Client: Which surface of the target does this nanobody cover? The target is bacterial 8-oxo-dGTP diphosphatase: MQKQQVDVVAGVICKEDKILICRRKAGKQQAGLWEFPGGKIEKGESHQEALKREIQEELQINILPQEYITKVVHEYAHAVIVLWVYKAAYLEGSITPTDHDKTLWISAEELNKFELAPADQPVVPFLI

The starting nanobody is: QVKLEESGGGLVQAGGSLRLSCAASERTLSSYPMAWFRQAPGAEREFVAVISGSGLTTYYADSVKGRFTISRDNAKVTVYLQMNNLKREDTAVYFCAVRLRPIGSSGLFYYDYWGQGTQVTVSS

In silico complex, binder last:
Amino acid sequence: MQKQQVDVVAGVICKEDKILICRRKAGKQQAGLWEFPGGKIEKGESHQEALKREIQEELQINILPQEYITKVVHEYAHAVIVLWVYKAAYLEGSITPTDHDKTLWISAEELNKFELAPADQPVVPFLI
Amino acid sequence: QVKLEESGGGLVQAGGSLRLSCAASERTLSSYPMAWFRQAPGAEREFVAVISGSGLTTYYADSVKGRFTISRDNAKVTVYLQMNNLKREDTAVYFCAVRLRPIGSSGLFYYDYWGQGTQVTVSS
């Protein structure tokens, strides 16, 4: 039986040697878990367009999407999330989150100190 | 050329333990991240555990956290996966792999070399 498939982009946003992780707000699904920021791909968008738009909306910064990293398929109760993960370069702006209550620039080796959302965990072997 | 050889697989009862080994043919691999992946019949290959080149940083899939431990012995150029409290869902072919390209390099992200795999079968 087919579940609804939702295509989502996420960014491993890099600034020098650090990557950006963001913690979901209280009241959101999986509140308190950390993630690579992103969101749903809208009709007619490329993955790069969607990533730039979502990061601007959620964090109010400009980024340059770069190389594709991996795809993660994660099944929830009534939806299958297909997460398309890209490296991206931070360009400018002060991080002003709208959907996250914390943001941190960390080295990839620090990821094991944070509780990542299940769909983001398979990204880690490509970063460490 | 680089070769990775897994060993230590086999048949084990649920609740039991196995230790997998992955020996690398080249000493230069002692400085690169290495990981274990697994693939059950009819399923996609999935991440299990990764260890940094230094050996100081590890990360585990939620499904194995607390039960599996990845470690390395750089003198032997060998990576291990200690698997405790094994469950039926751990049945799979286990592959070790090494990644030579850091996050900062351009090009495709992938694990450069893979072993042939070793079968782990957990009986009830």

Consultant: It covers a largely helical patch, including the target's nonpolar V124, P125, F126 and I128 and polar N112 and Q121. All structures and binding effects here are computed, not measured.

Client: Take binder substitutions T to F at position 57, Y to E at position 111 and D to T at position 112. T57 touches target E109 and I128, Y111 meets target P125 and F126, and D112 has no steady partner.

Consultant: Predicted binding is far weaker, with no reliable placement. Glutamate probably suits that nonpolar patch poorly.

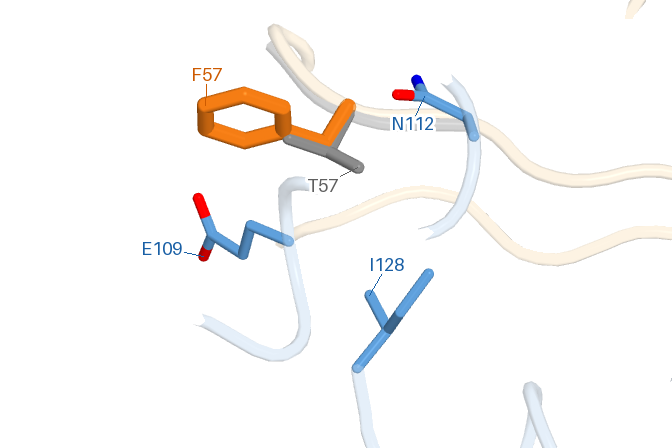
T to F at position 57, overlaid on the earlier pose, with the old side chain gray, the new orange, and target E109, N112 and I128 blue. Only one of the repeated predictions is pictured each time, with dashes for its possible hydrogen bonds; a bond that most other predictions lack is treated as absent in the text.

Client: What about T to D at position 57, R to K at position 99 and F to K at position 109? R99 hydrogen-bonds to the target backbone at P125 and I128; F109 touches target E67, I69 and K87.

Consultant: Much weaker binding is predicted, and the pose is uncertain. New charges beside the target's isoleucines may be costly.

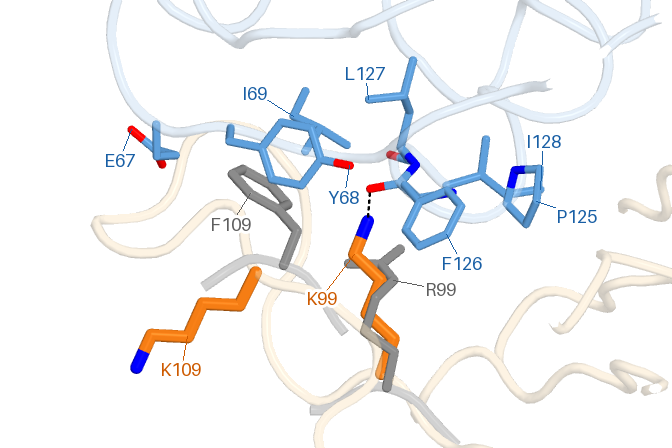
R to K at position 99 and F to K at position 109, with target I69 and F126.

Client: And just T to F at position 57, beside target E109 and I128, with D to T at position 112?

Consultant: Predicted binding is stronger, making this variant the incumbent, our best so far. F57 adds target N112 and V124, although binder I103 loses its hydrogen bond to target K87. T112 has no steady partner, so the ring's broader packing is the likelier, unproven cause. The first variant differs only by glutamate at 111, which isolates that substitution as harmful.

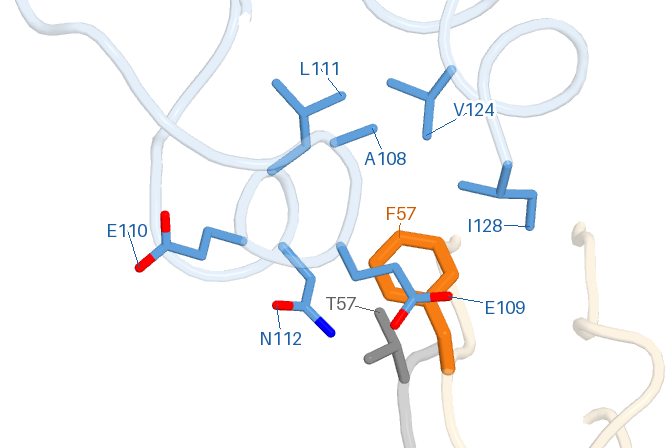
T to F at position 57, with target N112, V124 and I128.

Client: Next come Y to M at position 59, R to D at position 99 and F to Y at position 109. Y59 lies against target L111, N112, Q121 and V124, R99 against target F126, and F109 against target I69.

Consultant: The variant has no dependable pose and far weaker predicted binding. Losing Y59's broad packing may contribute.

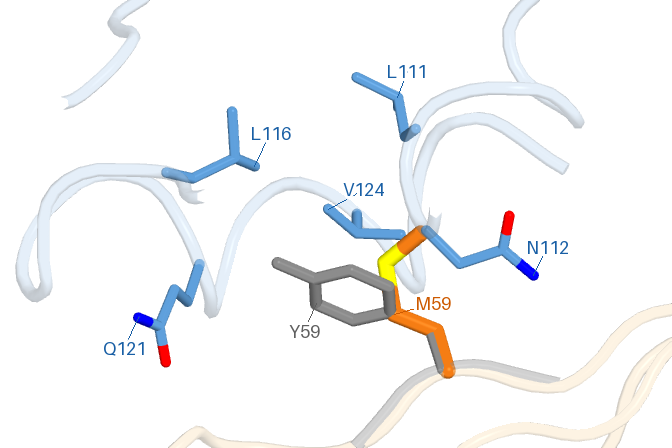
Y to M at position 59, with target L111 and Q121.

Client: How about P to G at position 33 and S to K at position 105? P33 rests on target I128; S105 grazes target E67.

Consultant: Modelled binding weakens sharply, leaving the placement unclear. Glycine might loosen a loop that proline stiffens.

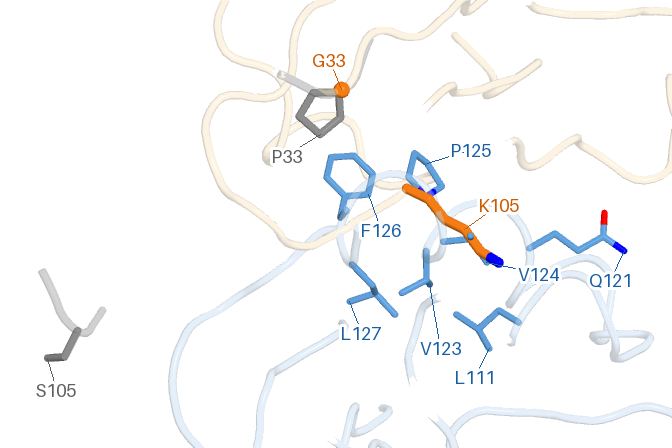
P to G at position 33 and S to K at position 105, with target P125 and F126.

Client: And I to L at position 51 with F to P at position 57? I51 brushes target I128, while F57 covers target E109, N112, V124 and I128.

Consultant: Predicted binding is much weaker. P57 keeps only target E109, L51 has no steady partner, and contacts elsewhere with target L111, Q121 and P122 are lost. Removing the ring probably unsettles neighbouring packing.

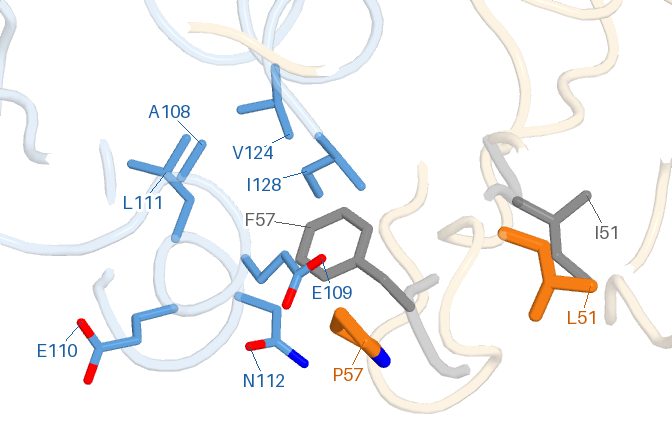
F to P at position 57 and I to L at position 51, with target E109 and I128.

Client: Consider S to G at position 54, R to V at position 99 and L to I at position 108. Only R99 has steady contacts, with target F126 and the I128 backbone.

Consultant: Far stronger predicted binding makes this the incumbent. V99 sits against target P125 and F126, I108 grazes target E67, and G54 has no steady partner. The pose shifts: binder F37, F47 and S52 gain target P122, Q121 and I128 respectively, while binder D62 releases target Q121. Compact, nonpolar valine may let the surfaces fit better, though its effect is not isolated.

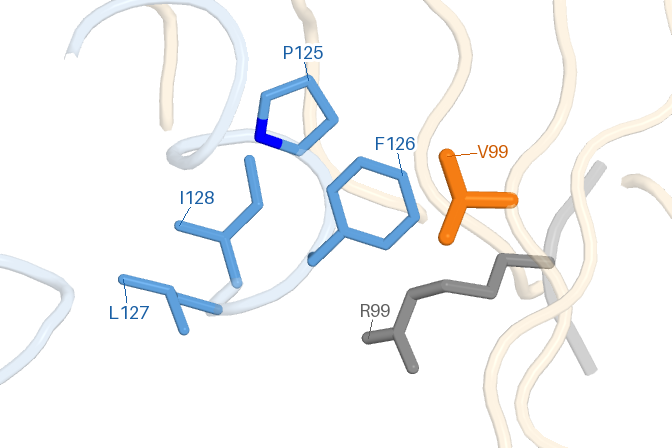
R to V at position 99, with target P125 and F126.

Client: What of S to M at position 52 and Y to G at position 59? S52 touches target I128; Y59 now also hydrogen-bonds to the target backbone at F114 and L116.

Consultant: Binding is predicted to be far weaker, without a settled pose. Glycine removes both ring and hydroxyl, a likely cost.

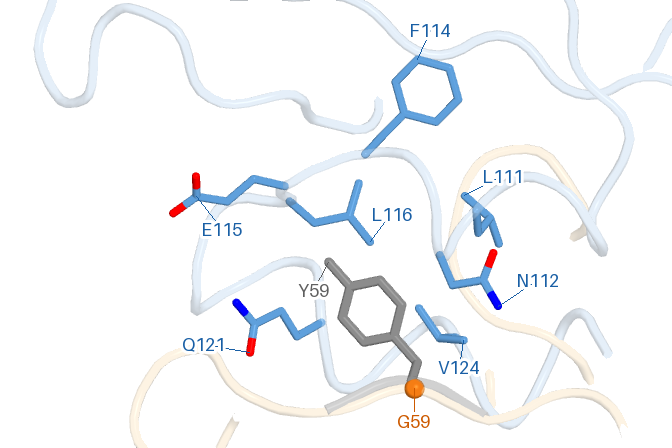
Y to G at position 59, with target F114 and L116.

Client: Then P to S at position 33 and V to F at position 50? Both old residues touch target I128, and V50 also meets target P125.

Consultant: The prediction is much weaker binding and no trustworthy placement. Phenylalanine may overcrowd the space valine fills.

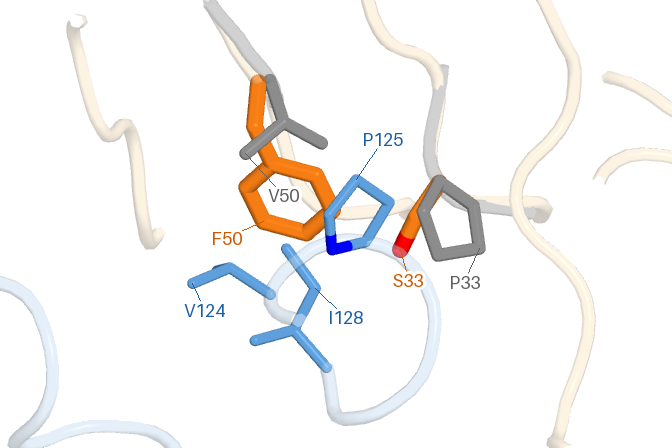
V to F at position 50 and P to S at position 33, with target P125 and I128.

Client: Take P to D at position 33, A to V at position 35 and I to D at position 108. P33 contacts target I128; A35 and I108 skim target P125 and E67 respectively.

Consultant: Computed binding is far weaker, the pose unresolved. Aspartates plausibly suit neither nonpolar I128 nor acidic E67 on the target.

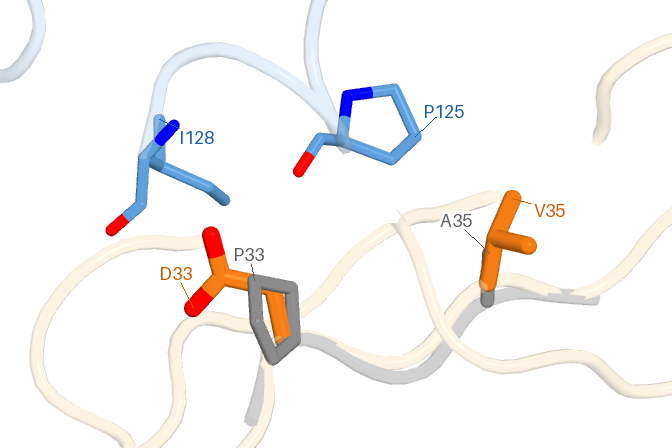
P to D at position 33 and A to V at position 35, with target P125 and I128.

Client: What about V to L at position 50, I to L at position 51 and F to K at position 57? All three reach target I128, I51 only faintly.

Consultant: Predicted binding drops steeply, and no clear pose emerges. Lysine probably cannot replace the ring against target L111, V124 and I128.

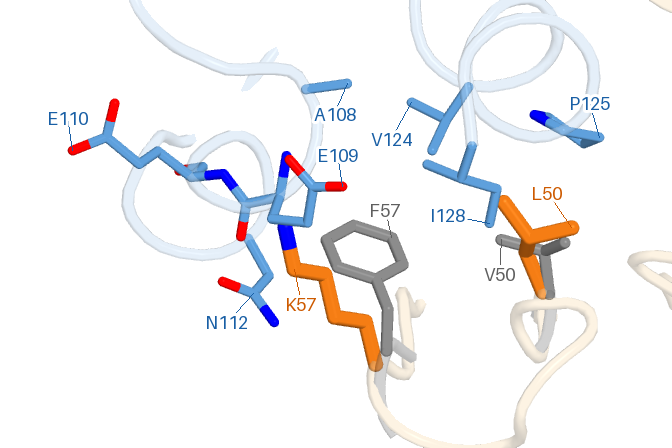
F to K at position 57 and V to L at position 50, with target V124 and I128.

Client: And V to H at position 50, Y to W at position 59 and Y to M at position 110? V50 meets target P125, and Y59 target L116. Y110 lies against target E67, I69 and F126 and hydrogen-bonds to target K87.

Consultant: This gives much weaker modelled binding, with uncertain geometry. Both tyrosine hydroxyls disappear, which may cost hydrogen bonds.

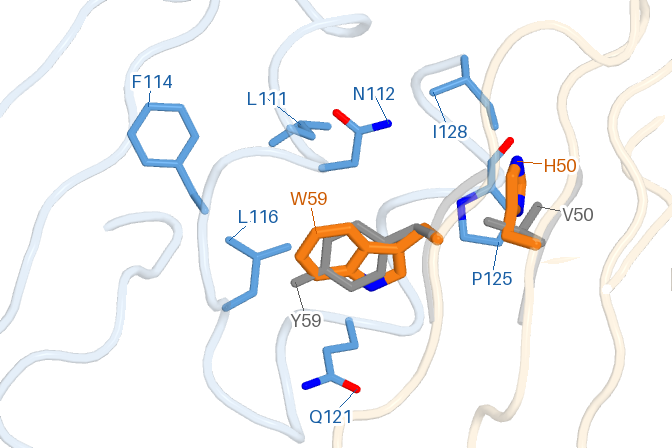
Y to W at position 59 and V to H at position 50, with target L116 and P125.

Client: Consider F to I at position 57, V to K at position 99 and I to L at position 108. F57 covers target V124, V99 meets target P125 and F126, and I108 brushes target E67.

Consultant: Expected binding is far weaker, with no firm placement. Lost aromatic packing or a long, charged residue returning to 99 could explain it.

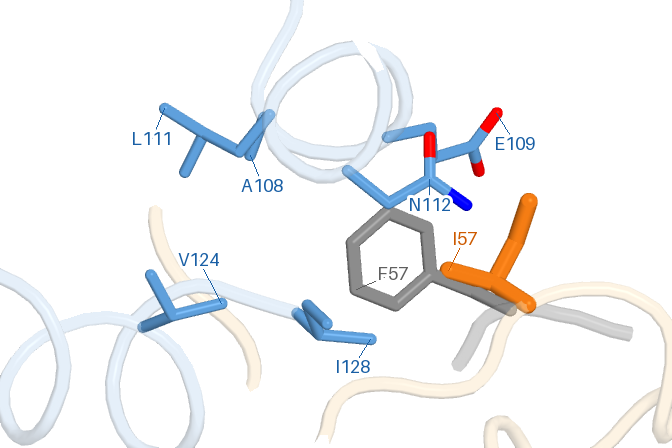
F to I at position 57, with target L111, V124 and I128.

Client: How about F to D at position 57, V to F at position 99 and Y to F at position 110? F57 touches target E109; the other two share target F126.

Consultant: Predicted binding weakens greatly, and the contacts are uncertain. Aspartate may repel target E109, and F110 lacks a hydroxyl for target K87.

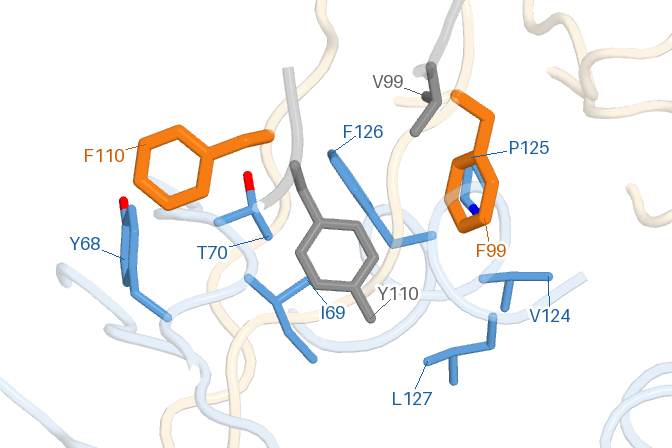
Y to F at position 110 and V to F at position 99, with target I69 and F126.

Client: Then V to W at position 50, T to Y at position 58 and Y to F at position 110? V50 meets target P125, T58's backbone hydrogen-bonds to target N112, and Y110 bonds to target K87.

Consultant: Much weaker binding is computed, without a reliable pose. Tryptophan may be too bulky, so the hydroxyl's importance at 110 stays unproven.

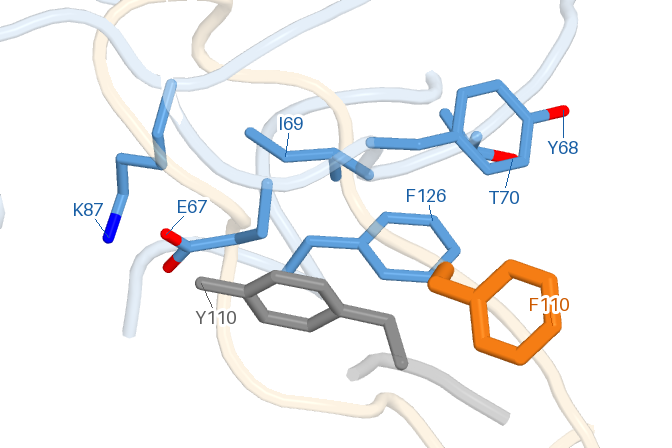
Y to F at position 110, with target K87 and F126.

Client: And T to S at position 58 with Y to A at position 59? Both old residues contact target N112.

Consultant: Predicted binding is far weaker, the placement doubtful. Serine can keep a backbone bond, so suspicion falls on losing tyrosine.

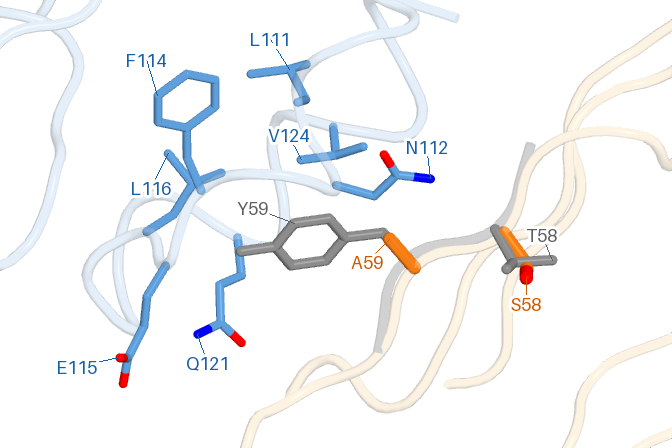
Y to A at position 59 and T to S at position 58, with target N112 and L116.

Client: Take S to V at position 52, V to M at position 99 and Y to T at position 110. S52 touches target I128, the others target F126.

Consultant: Modelled binding falls a long way, with no convincing pose. Threonine is probably too short to span tyrosine's contacts.

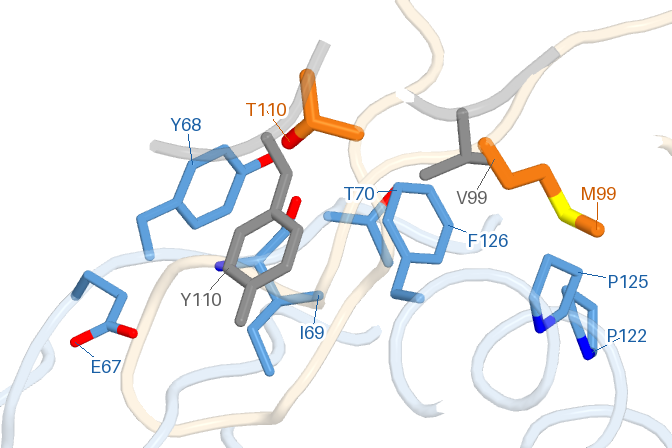
Y to T at position 110 and V to M at position 99, with target I69 and F126.

Client: What about A to E at position 35 and Y to R at position 59? A35 grazes target P125; Y59's partners include target L116 and V124.

Consultant: Binding comes out far weaker in the prediction, and the pose is undetermined. Both substitutions may bury charge against nonpolar surface.

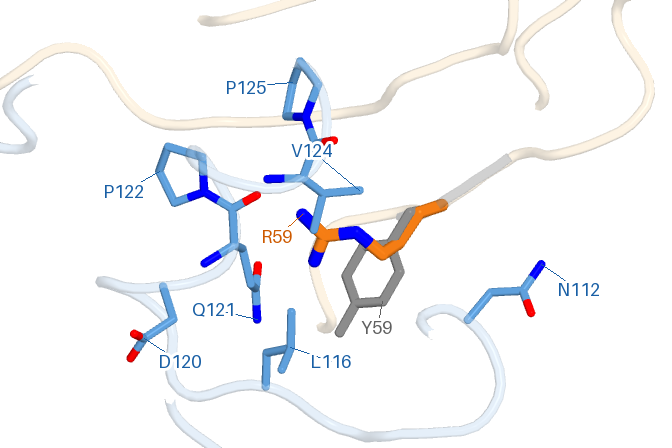
Y to R at position 59, with target L116, Q121 and V124.

Client: Which design is best overall?

Consultant: The incumbent carrying G54, F57, V99, I108 and T112, with a confidently modelled interface and far stronger predicted binding than the start: QVKLEESGGGLVQAGGSLRLSCAASERTLSSYPMAWFRQAPGAEREFVAVISGGGLFTYYADSVKGRFTISRDNAKVTVYLQMNNLKREDTAVYFCAVVLRPIGSSGIFYYTYWGQGTQVTVSS

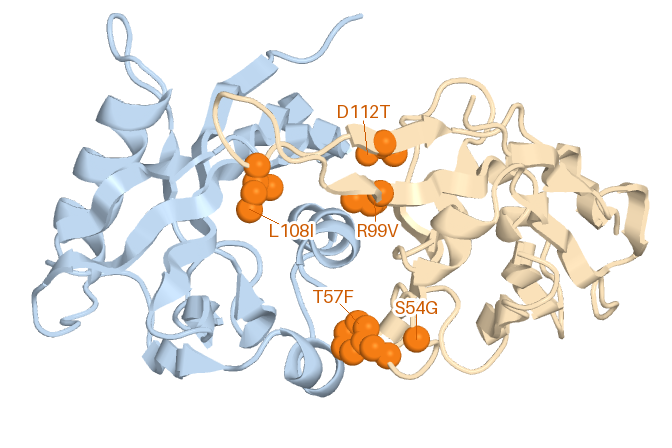
The final complex, target pale blue and binder pale orange, with side chains that differ from the start as orange spheres.

Client: So what does this target want from a binder?

Consultant: The predictions favor compact binder residues, P33, V50, S52 and V99, against the target's P125, F126 and I128 patch, with framework F37 and F47 over target P122. Around these they favor binder aromatics: F57 for broad packing, and Y59 and Y110 for packing plus hydrogen bonds. They argue against glutamate at binder position 111 and, less certainly because substitutions come in groups, against extra bulk at 50, charge facing the nonpolar patch, and replacing those aromatics.